Replacements in a minibinder against a RelE/ParE family toxin

The target is a type II toxin-antitoxin system RelE/ParE family toxin from Roseospira navarrensis.

Target sequence: MRGRGRSRRSPVAESALRWASPALKALKAMPNPVRETVSFALVQARMGLTHLKAKPMKGLGPGVFEVALTHKGDAYRLIYTTRVEGVVFVAHCFVKKSTSGIKTPKHIIDAAEQRLKNF

Starting binder: EDEKEEQLLLLFLIGFGDADDEDSVGFMAFFAMVMSRRVAERAARKMKKKKMRKIFKKIIKKVFQ

In silico complex, binder last:
Amino acid sequence: MRGRGRSRRSPVAESALRWASPALKALKAMPNPVRETVSFALVQARMGLTHLKAKPMKGLGPGVFEVALTHKGDAYRLIYTTRVEGVVFVAHCFVKKSTSGIKTPKHIIDAAEQRLKNF
Amino acid sequence: EDEKEEQLLLLFLIGFGDADDEDSVGFMAFFAMVMSRRVAERAARKMKKKKMRKIFKKIIKKVFQ
């Protein structure tokens, strides 16, 4: 019998999570440690918290963050925003191969910017 | 609401649905503490690795007693 309602359904003013479809597809294809870190960072973002690896991206305006991590020599990036109250929107998730240099390539920034505008 | 709980289930399964490393236990415990029992039990049934599913079920039992 499961009707006692002992669950911890505390109403939490947590944000809704929205995805650019390509970002979700890309994340699902990533290695386990990357997906674990990103999932943890996003649940924190939904609660109004900021993961230690999440840094603001100044070039895309306030409330835009990049999570950066390395796994087996490849750099992985997640770009999300909290600029709309009550929403965490994941705009991009991608791998930066070691041949790409240290900075996020312009075409990735442009893609994220486009998705943020259409969000 | 139910949609936000489904999004939390999605996030858990993205991160831990095929987890095979006990180093993930701290993260799984965090998710169990923010989920409802119903959603946590659904998540457990969808985990692919038997060992990790057993670990998560023990976490659920402790969190929700």

All structures and outcomes here are computed predictions, and none has been tested experimentally.

The first mutant, p.Leu10Ile + p.Phe16Leu + p.Phe27Leu + p.Arg37Trp, is predicted to bind far worse than the starting template. It cannot be placed reliably on the target. In the template, binder Phe16 and Phe27 both lie against target Glu36, and Phe27 also meets target Phe40. Shrinking both rings may remove needed surface.

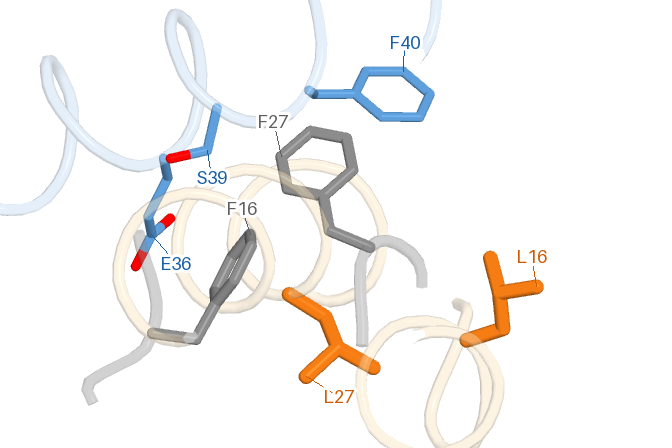
p.Phe27Leu and p.Phe16Leu overlaid on the template's pose near target Glu36, Ser39 and Phe40, with old side chains gray, new ones orange and target residues blue. In every panel, a dashed line is a polar contact in that particular model; the text follows the consensus of the predictions, so the two can differ.

p.Lys4Leu + p.Gln7Asp + p.Phe27Lys + p.Phe31Leu is predicted to strengthen binding and becomes the template. Binder Leu4 gives up the lysine's hydrogen bond to the target Glu14 backbone, while Asp7 keeps the glutamine's bond to the target Leu17 backbone. Binder Lys27 and Leu31 retain only target Phe40 and Val43, respectively, but Leu8 and Leu10 now settle against target Val43 and Trp19. No single replacement can be credited.

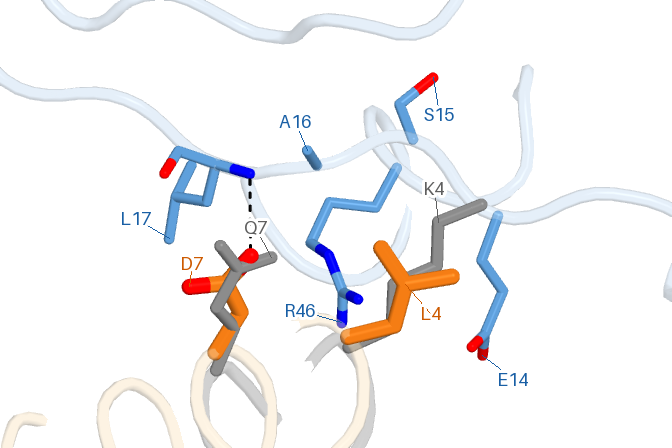
p.Lys4Leu and p.Gln7Asp near target Glu14, Ala16, Leu17 and Arg46.

With p.Asp7Pro + p.Leu11Met + p.Phe30Leu, the modelled interface deteriorates sharply, leaving no dependable arrangement. Proline cannot supply the side-chain hydrogen bond of binder Asp7 and may distort the first helix. Methionine may also fit poorly where binder Leu11 nestles among target Leu17, Trp19, Leu42 and Val43.

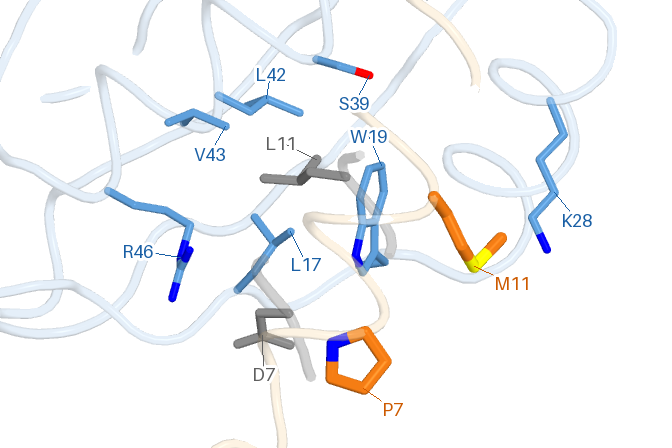
p.Leu11Met and p.Asp7Pro overlaid on the template's pose near target Leu17, Trp19, Leu42 and Val43.

p.Leu11Ile + p.Phe16Leu + p.Asp20Thr is predicted to bind much worse. Binder Leu16 still meets target Glu36, and Thr20 only grazes target Asn32. Binder Ile11, however, loses target Trp19 and Leu42, and Leu8 leaves target Val43. Isoleucine branches closer to the backbone than leucine, so this hydrophobic patch probably selects for shape.

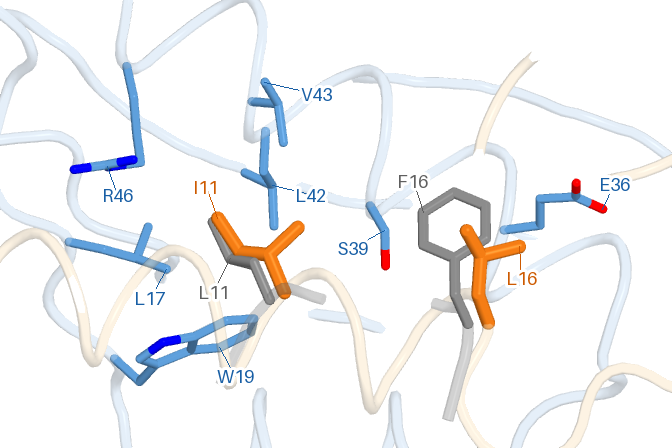
p.Leu11Ile and p.Phe16Leu near target Leu17, Trp19, Glu36 and Leu42.

Predicted binding falls steeply with p.Leu4Lys + p.Gly15Arg + p.Asp18Trp + p.Phe30Tyr, and the binder's placement becomes uncertain. Tryptophan cannot preserve the salt bridge from binder Asp18 to target Arg35. The backbone of binder Gly15 sits close enough to hydrogen-bond to target Ser39, which may leave no room for arginine.

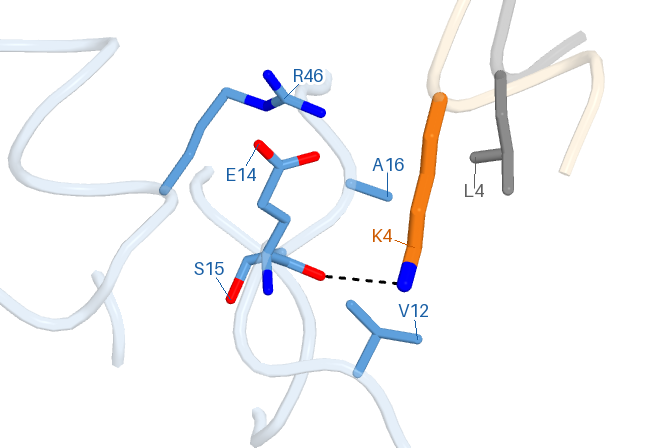
p.Leu4Lys near target Glu14, Ala16 and Arg46.

p.Asp7Glu + p.Leu11Ile + p.Ile14Asn + p.Lys27Phe is also predicted to weaken binding greatly, with no trustworthy complex. Besides repeating isoleucine at binder position 11, it puts a polar amide where Ile14 covers target Trp19 and Leu27. Both replacements plausibly undermine the same nonpolar surface.

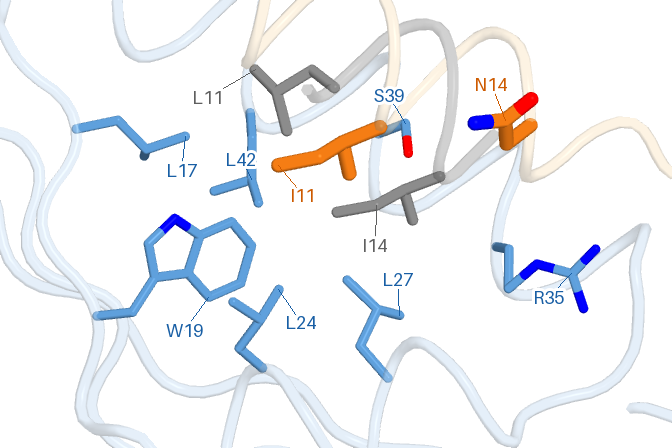
p.Leu11Ile and p.Ile14Asn overlaid on the template's pose near target Leu17, Trp19 and Leu27.

p.Leu4Ala + p.Leu8Ala + p.Asp18Glu + p.Lys27Arg leaves predicted binding about unchanged, and the template stays. The binder alanines give up packing against target Ala16 and Val43, and Gly15 loses its bond to target Ser39. Binder Glu18 keeps the bridge to target Arg35 and adds a backbone bond to target Asn32, while Arg27 pairs with target Glu36. Gains and losses may cancel.

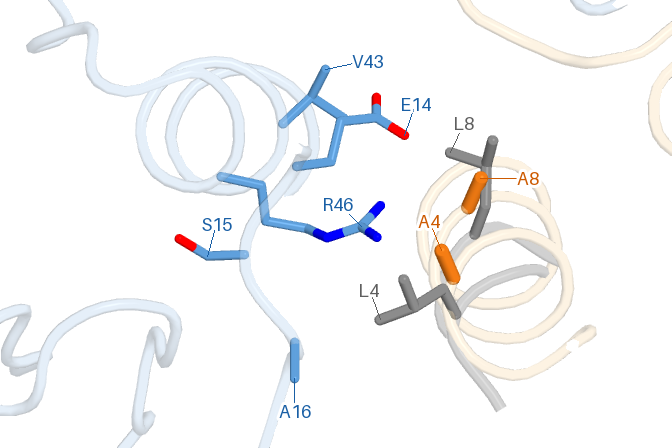
p.Leu4Ala and p.Leu8Ala near target Ala16, Val43 and Arg46.

The modelled interface improves with p.Asp21Ser + p.Gly26Pro + p.Leu31Phe, which becomes the template. The restored binder Phe31 spans target Ser39 and Val43, and Phe30 regains target Val43, although Leu8 and Leu10 loosen their contacts. The larger ring is a plausible contributor. Binder Ser21 and Pro26 make no lasting contact, but could help by shaping the loop and second helix.

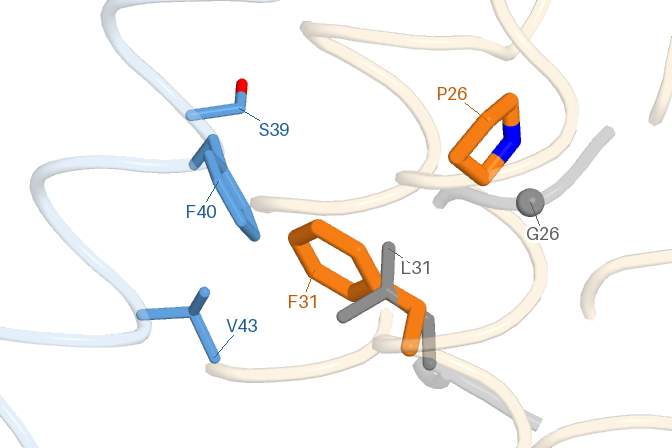
p.Leu31Phe and p.Gly26Pro near target Ser39, Phe40 and Val43.

p.Glu5Asp + p.Gly15Lys + p.Ser24Thr + p.Ser36Gly is predicted to bind far worse and finds no reliable position. Binder residues 5 and 36 have no steady target partner in the template, whereas Ser24 hydrogen-bonds to target Glu36. Threonine keeps a hydroxyl, so the likelier problem is again a long side chain crowding target Ser39 from binder position 15.

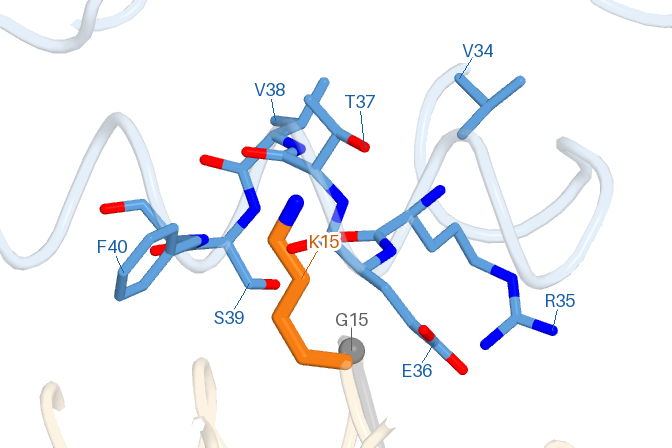
p.Gly15Lys overlaid on the template's pose near target Arg35, Glu36 and Ser39.

p.Glu6Arg + p.Arg42Lys + p.Lys46Ala makes no appreciable difference to predicted binding and is not kept. None of these binder positions holds a steady contact before or after, which may explain why even a charge reversal is tolerated.

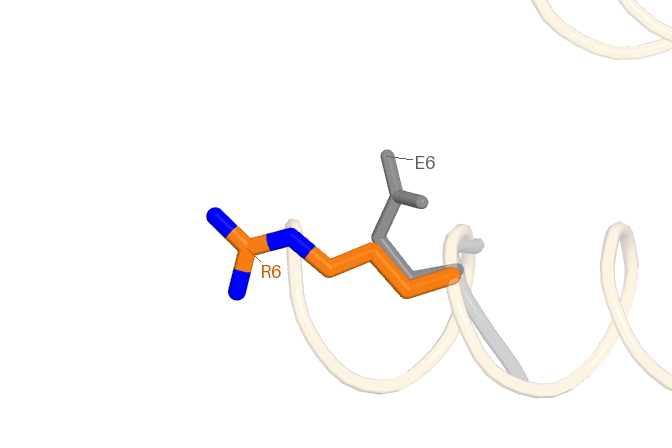
p.Glu6Arg, with no target residue close enough to draw.

p.Asp2Ser + p.Leu8Ala + p.Leu10Gln + p.Val25Ala is predicted to bind better and is carried forward as the template. Binder residues 2 and 25 stay clear of the target, while 8 and 10 only brush it, before and after. The changes appear elsewhere: binder Leu4 trades target Ala16 and a backbone bond to Arg46 for packing against Arg46 and Met47. Binder Asp7 gains a hydrogen bond to target Ser15, and Ile14 loses its packing against target Arg35. The first helix may be seating differently.

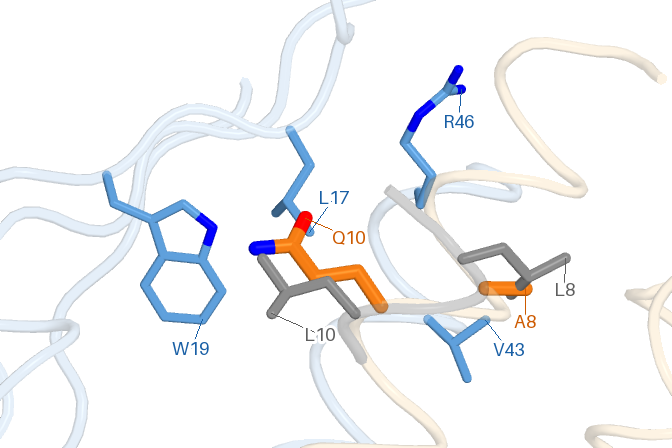
p.Leu8Ala and p.Leu10Gln near target Leu17, Trp19, Val43 and Arg46.

p.Glu3Val + p.Leu4Met + p.Ile14Val + p.Phe30His is predicted to weaken binding. The shorter binder Val14 misses target Trp19. Binder His30 keeps target Phe40 but loses Val43, Gln44 and Met47, and Met4 shifts toward target Ser15 and Ala16. Binder Asp7 also loses its bond to target Ser15 and the salt bridge it now makes with target Arg46 in the template. Thinner hydrophobic coverage is a likely part of the cost.

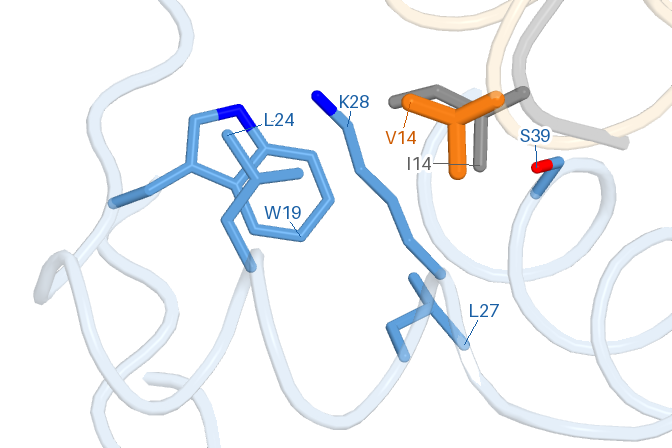
p.Ile14Val near target Trp19, Leu24 and Leu27.

Under p.Ile14Asp + p.Phe30Tyr + p.Phe31Tyr, the modelled interface deteriorates so far that no arrangement is credible. Binder Asp14 would bring a charge against target Trp19 and Leu27. The tyrosines add hydroxyls where both binder phenylalanines cover target Phe40 and Val43. Burying polar groups without partners could explain the result.

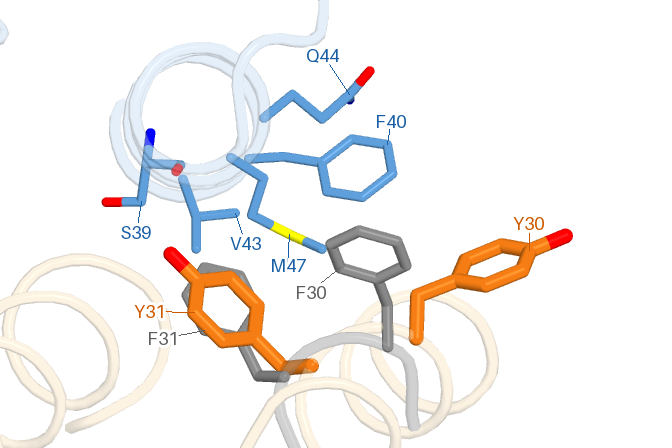
p.Phe31Tyr and p.Phe30Tyr overlaid on the template's pose near target Phe40, Val43 and Met47.

p.Asp7Tyr + p.Phe16Tyr + p.Ala19Gln + p.Lys27Tyr is predicted to bind much worse. Binder Tyr7 reaches target Leu42 and Val88, Gln19 hydrogen-bonds to target Glu36, and the other tyrosines keep their predecessors' partners. Yet the aspartate's bonds to target Ser15, the Ala16 and Leu17 backbone, and Arg46 all disappear, as does binder Leu4's packing. The added bulk apparently cannot replace that polar network.

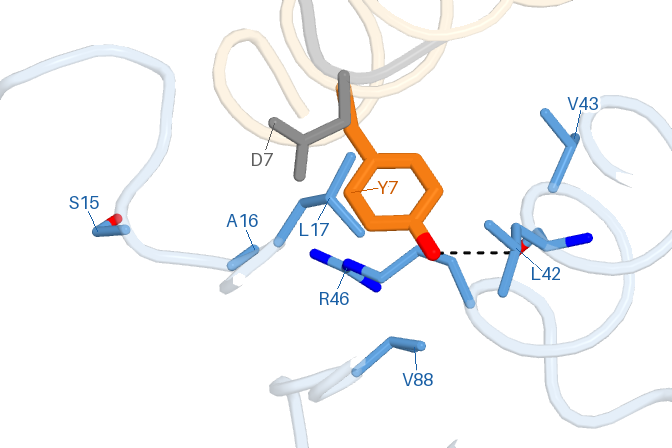
p.Asp7Tyr near target Ser15, Leu17, Leu42, Arg46 and Val88.

A large drop in predicted binding follows p.Leu4Trp + p.Ala8Arg + p.Ile14Glu + p.Lys27Leu, and the complex is no longer well defined. Binder position 14 again presents a charge to target Trp19 and Leu27. Binder Trp4 and Arg8 may also crowd target Arg46, Met47 and Val43.

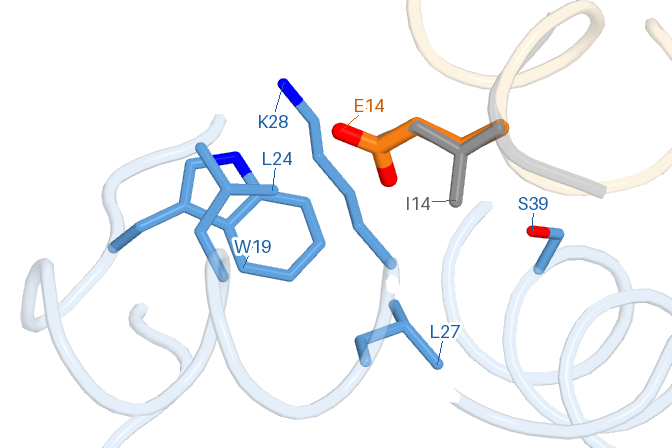
p.Ile14Glu overlaid on the template's pose near target Trp19, Leu24 and Leu27.

p.Asp7Tyr + p.Gln10Phe + p.Gly15Arg + p.Lys27Leu is predicted to weaken binding severely, without a dependable placement. It removes the binder's Asp7 carboxylate and fills the tight space between Gly15 and target Ser39. Both replacements appear in earlier unfavorable mutants, though neither appears alone.

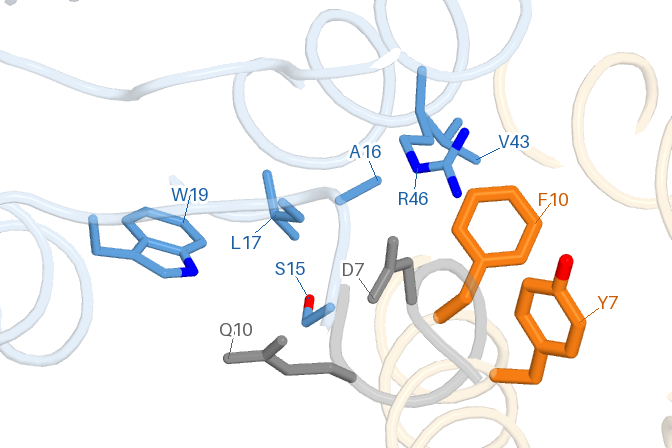
p.Asp7Tyr and p.Gln10Phe overlaid on the template's pose near target Ser15, Leu17, Trp19 and Arg46.

With p.Asp7Leu + p.Gln10Met + p.Lys27Phe + p.Val34Ile, the modelled interface deteriorates greatly. Binder Leu7 touches target Ala16, Leu17 and Arg46 but makes none of the aspartate's polar bonds, and Met10 remains peripheral. Binder Phe27 moves from target Phe40 to Glu36, Ile34 loses target Met47, and Leu11 loses target Trp19. Added hydrophobicity seems a poor substitute for specific fit.

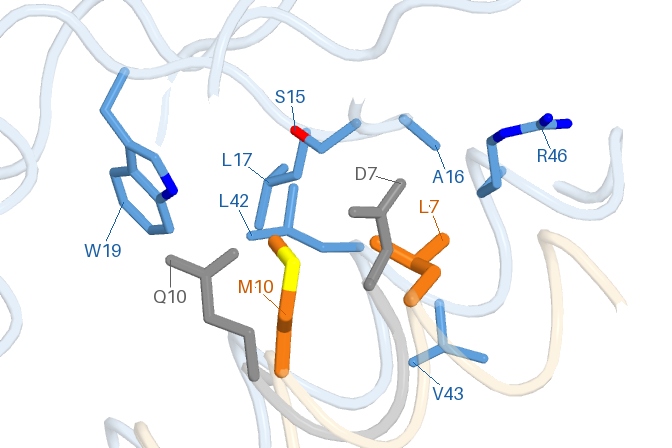
p.Asp7Leu and p.Gln10Met near target Ser15, Ala16, Leu17 and Arg46.

The best design is the template from the eleventh mutant, which has a confidently modelled interface and is predicted to bind far better than the start. It carries p.Asp2Ser + p.Lys4Leu + p.Gln7Asp + p.Leu8Ala + p.Leu10Gln + p.Asp21Ser + p.Val25Ala + p.Gly26Pro + p.Phe27Lys.

Final binder: ESELEEDALQLFLIGFGDADSEDSAPKMAFFAMVMSRRVAERAARKMKKKKMRKIFKKIIKKVFQ

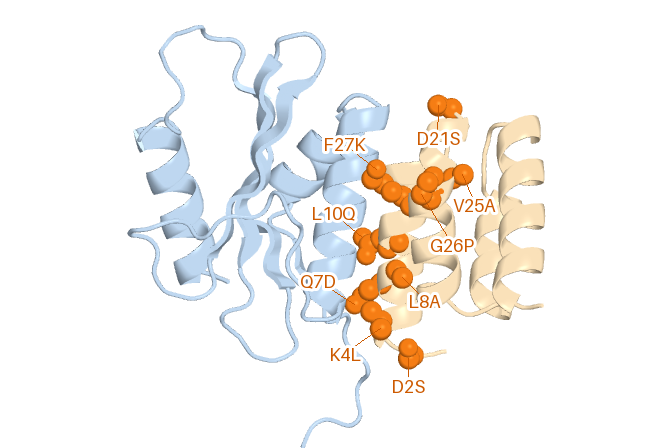
The final complex, with the target pale blue, the binder pale orange and side chains that differ from the start as orange spheres.

Because replacements always come in groups, preferences at single positions are inferences. The predictions favor a closely fitted hydrophobic center: binder Leu11 among target Leu17, Trp19, Leu42 and Val43, Ile14 over target Trp19 and Leu27, and Gly15 leaving room for target Ser39. On the binder's second helix, Phe30 and Phe31 cover target Phe40 and Val43. Binder Leu4 and Val34 meet target Met47, and Phe16 rests against target Glu36.

Around this center, the predictions favor binder Asp7 bonding to target Ser15, Arg46 and the Ala16 and Leu17 backbone. They also support an acid at binder position 18 for target Arg35, Ser24 for target Glu36, and lysine or possibly arginine at binder position 27 beside target Phe40. On the binder, they disfavor polar or charged residues at 14, long side chains at 15, reshaping Leu11, replacing the ring at 16 or 30, and exchanging Asp7 for a hydrophobic residue.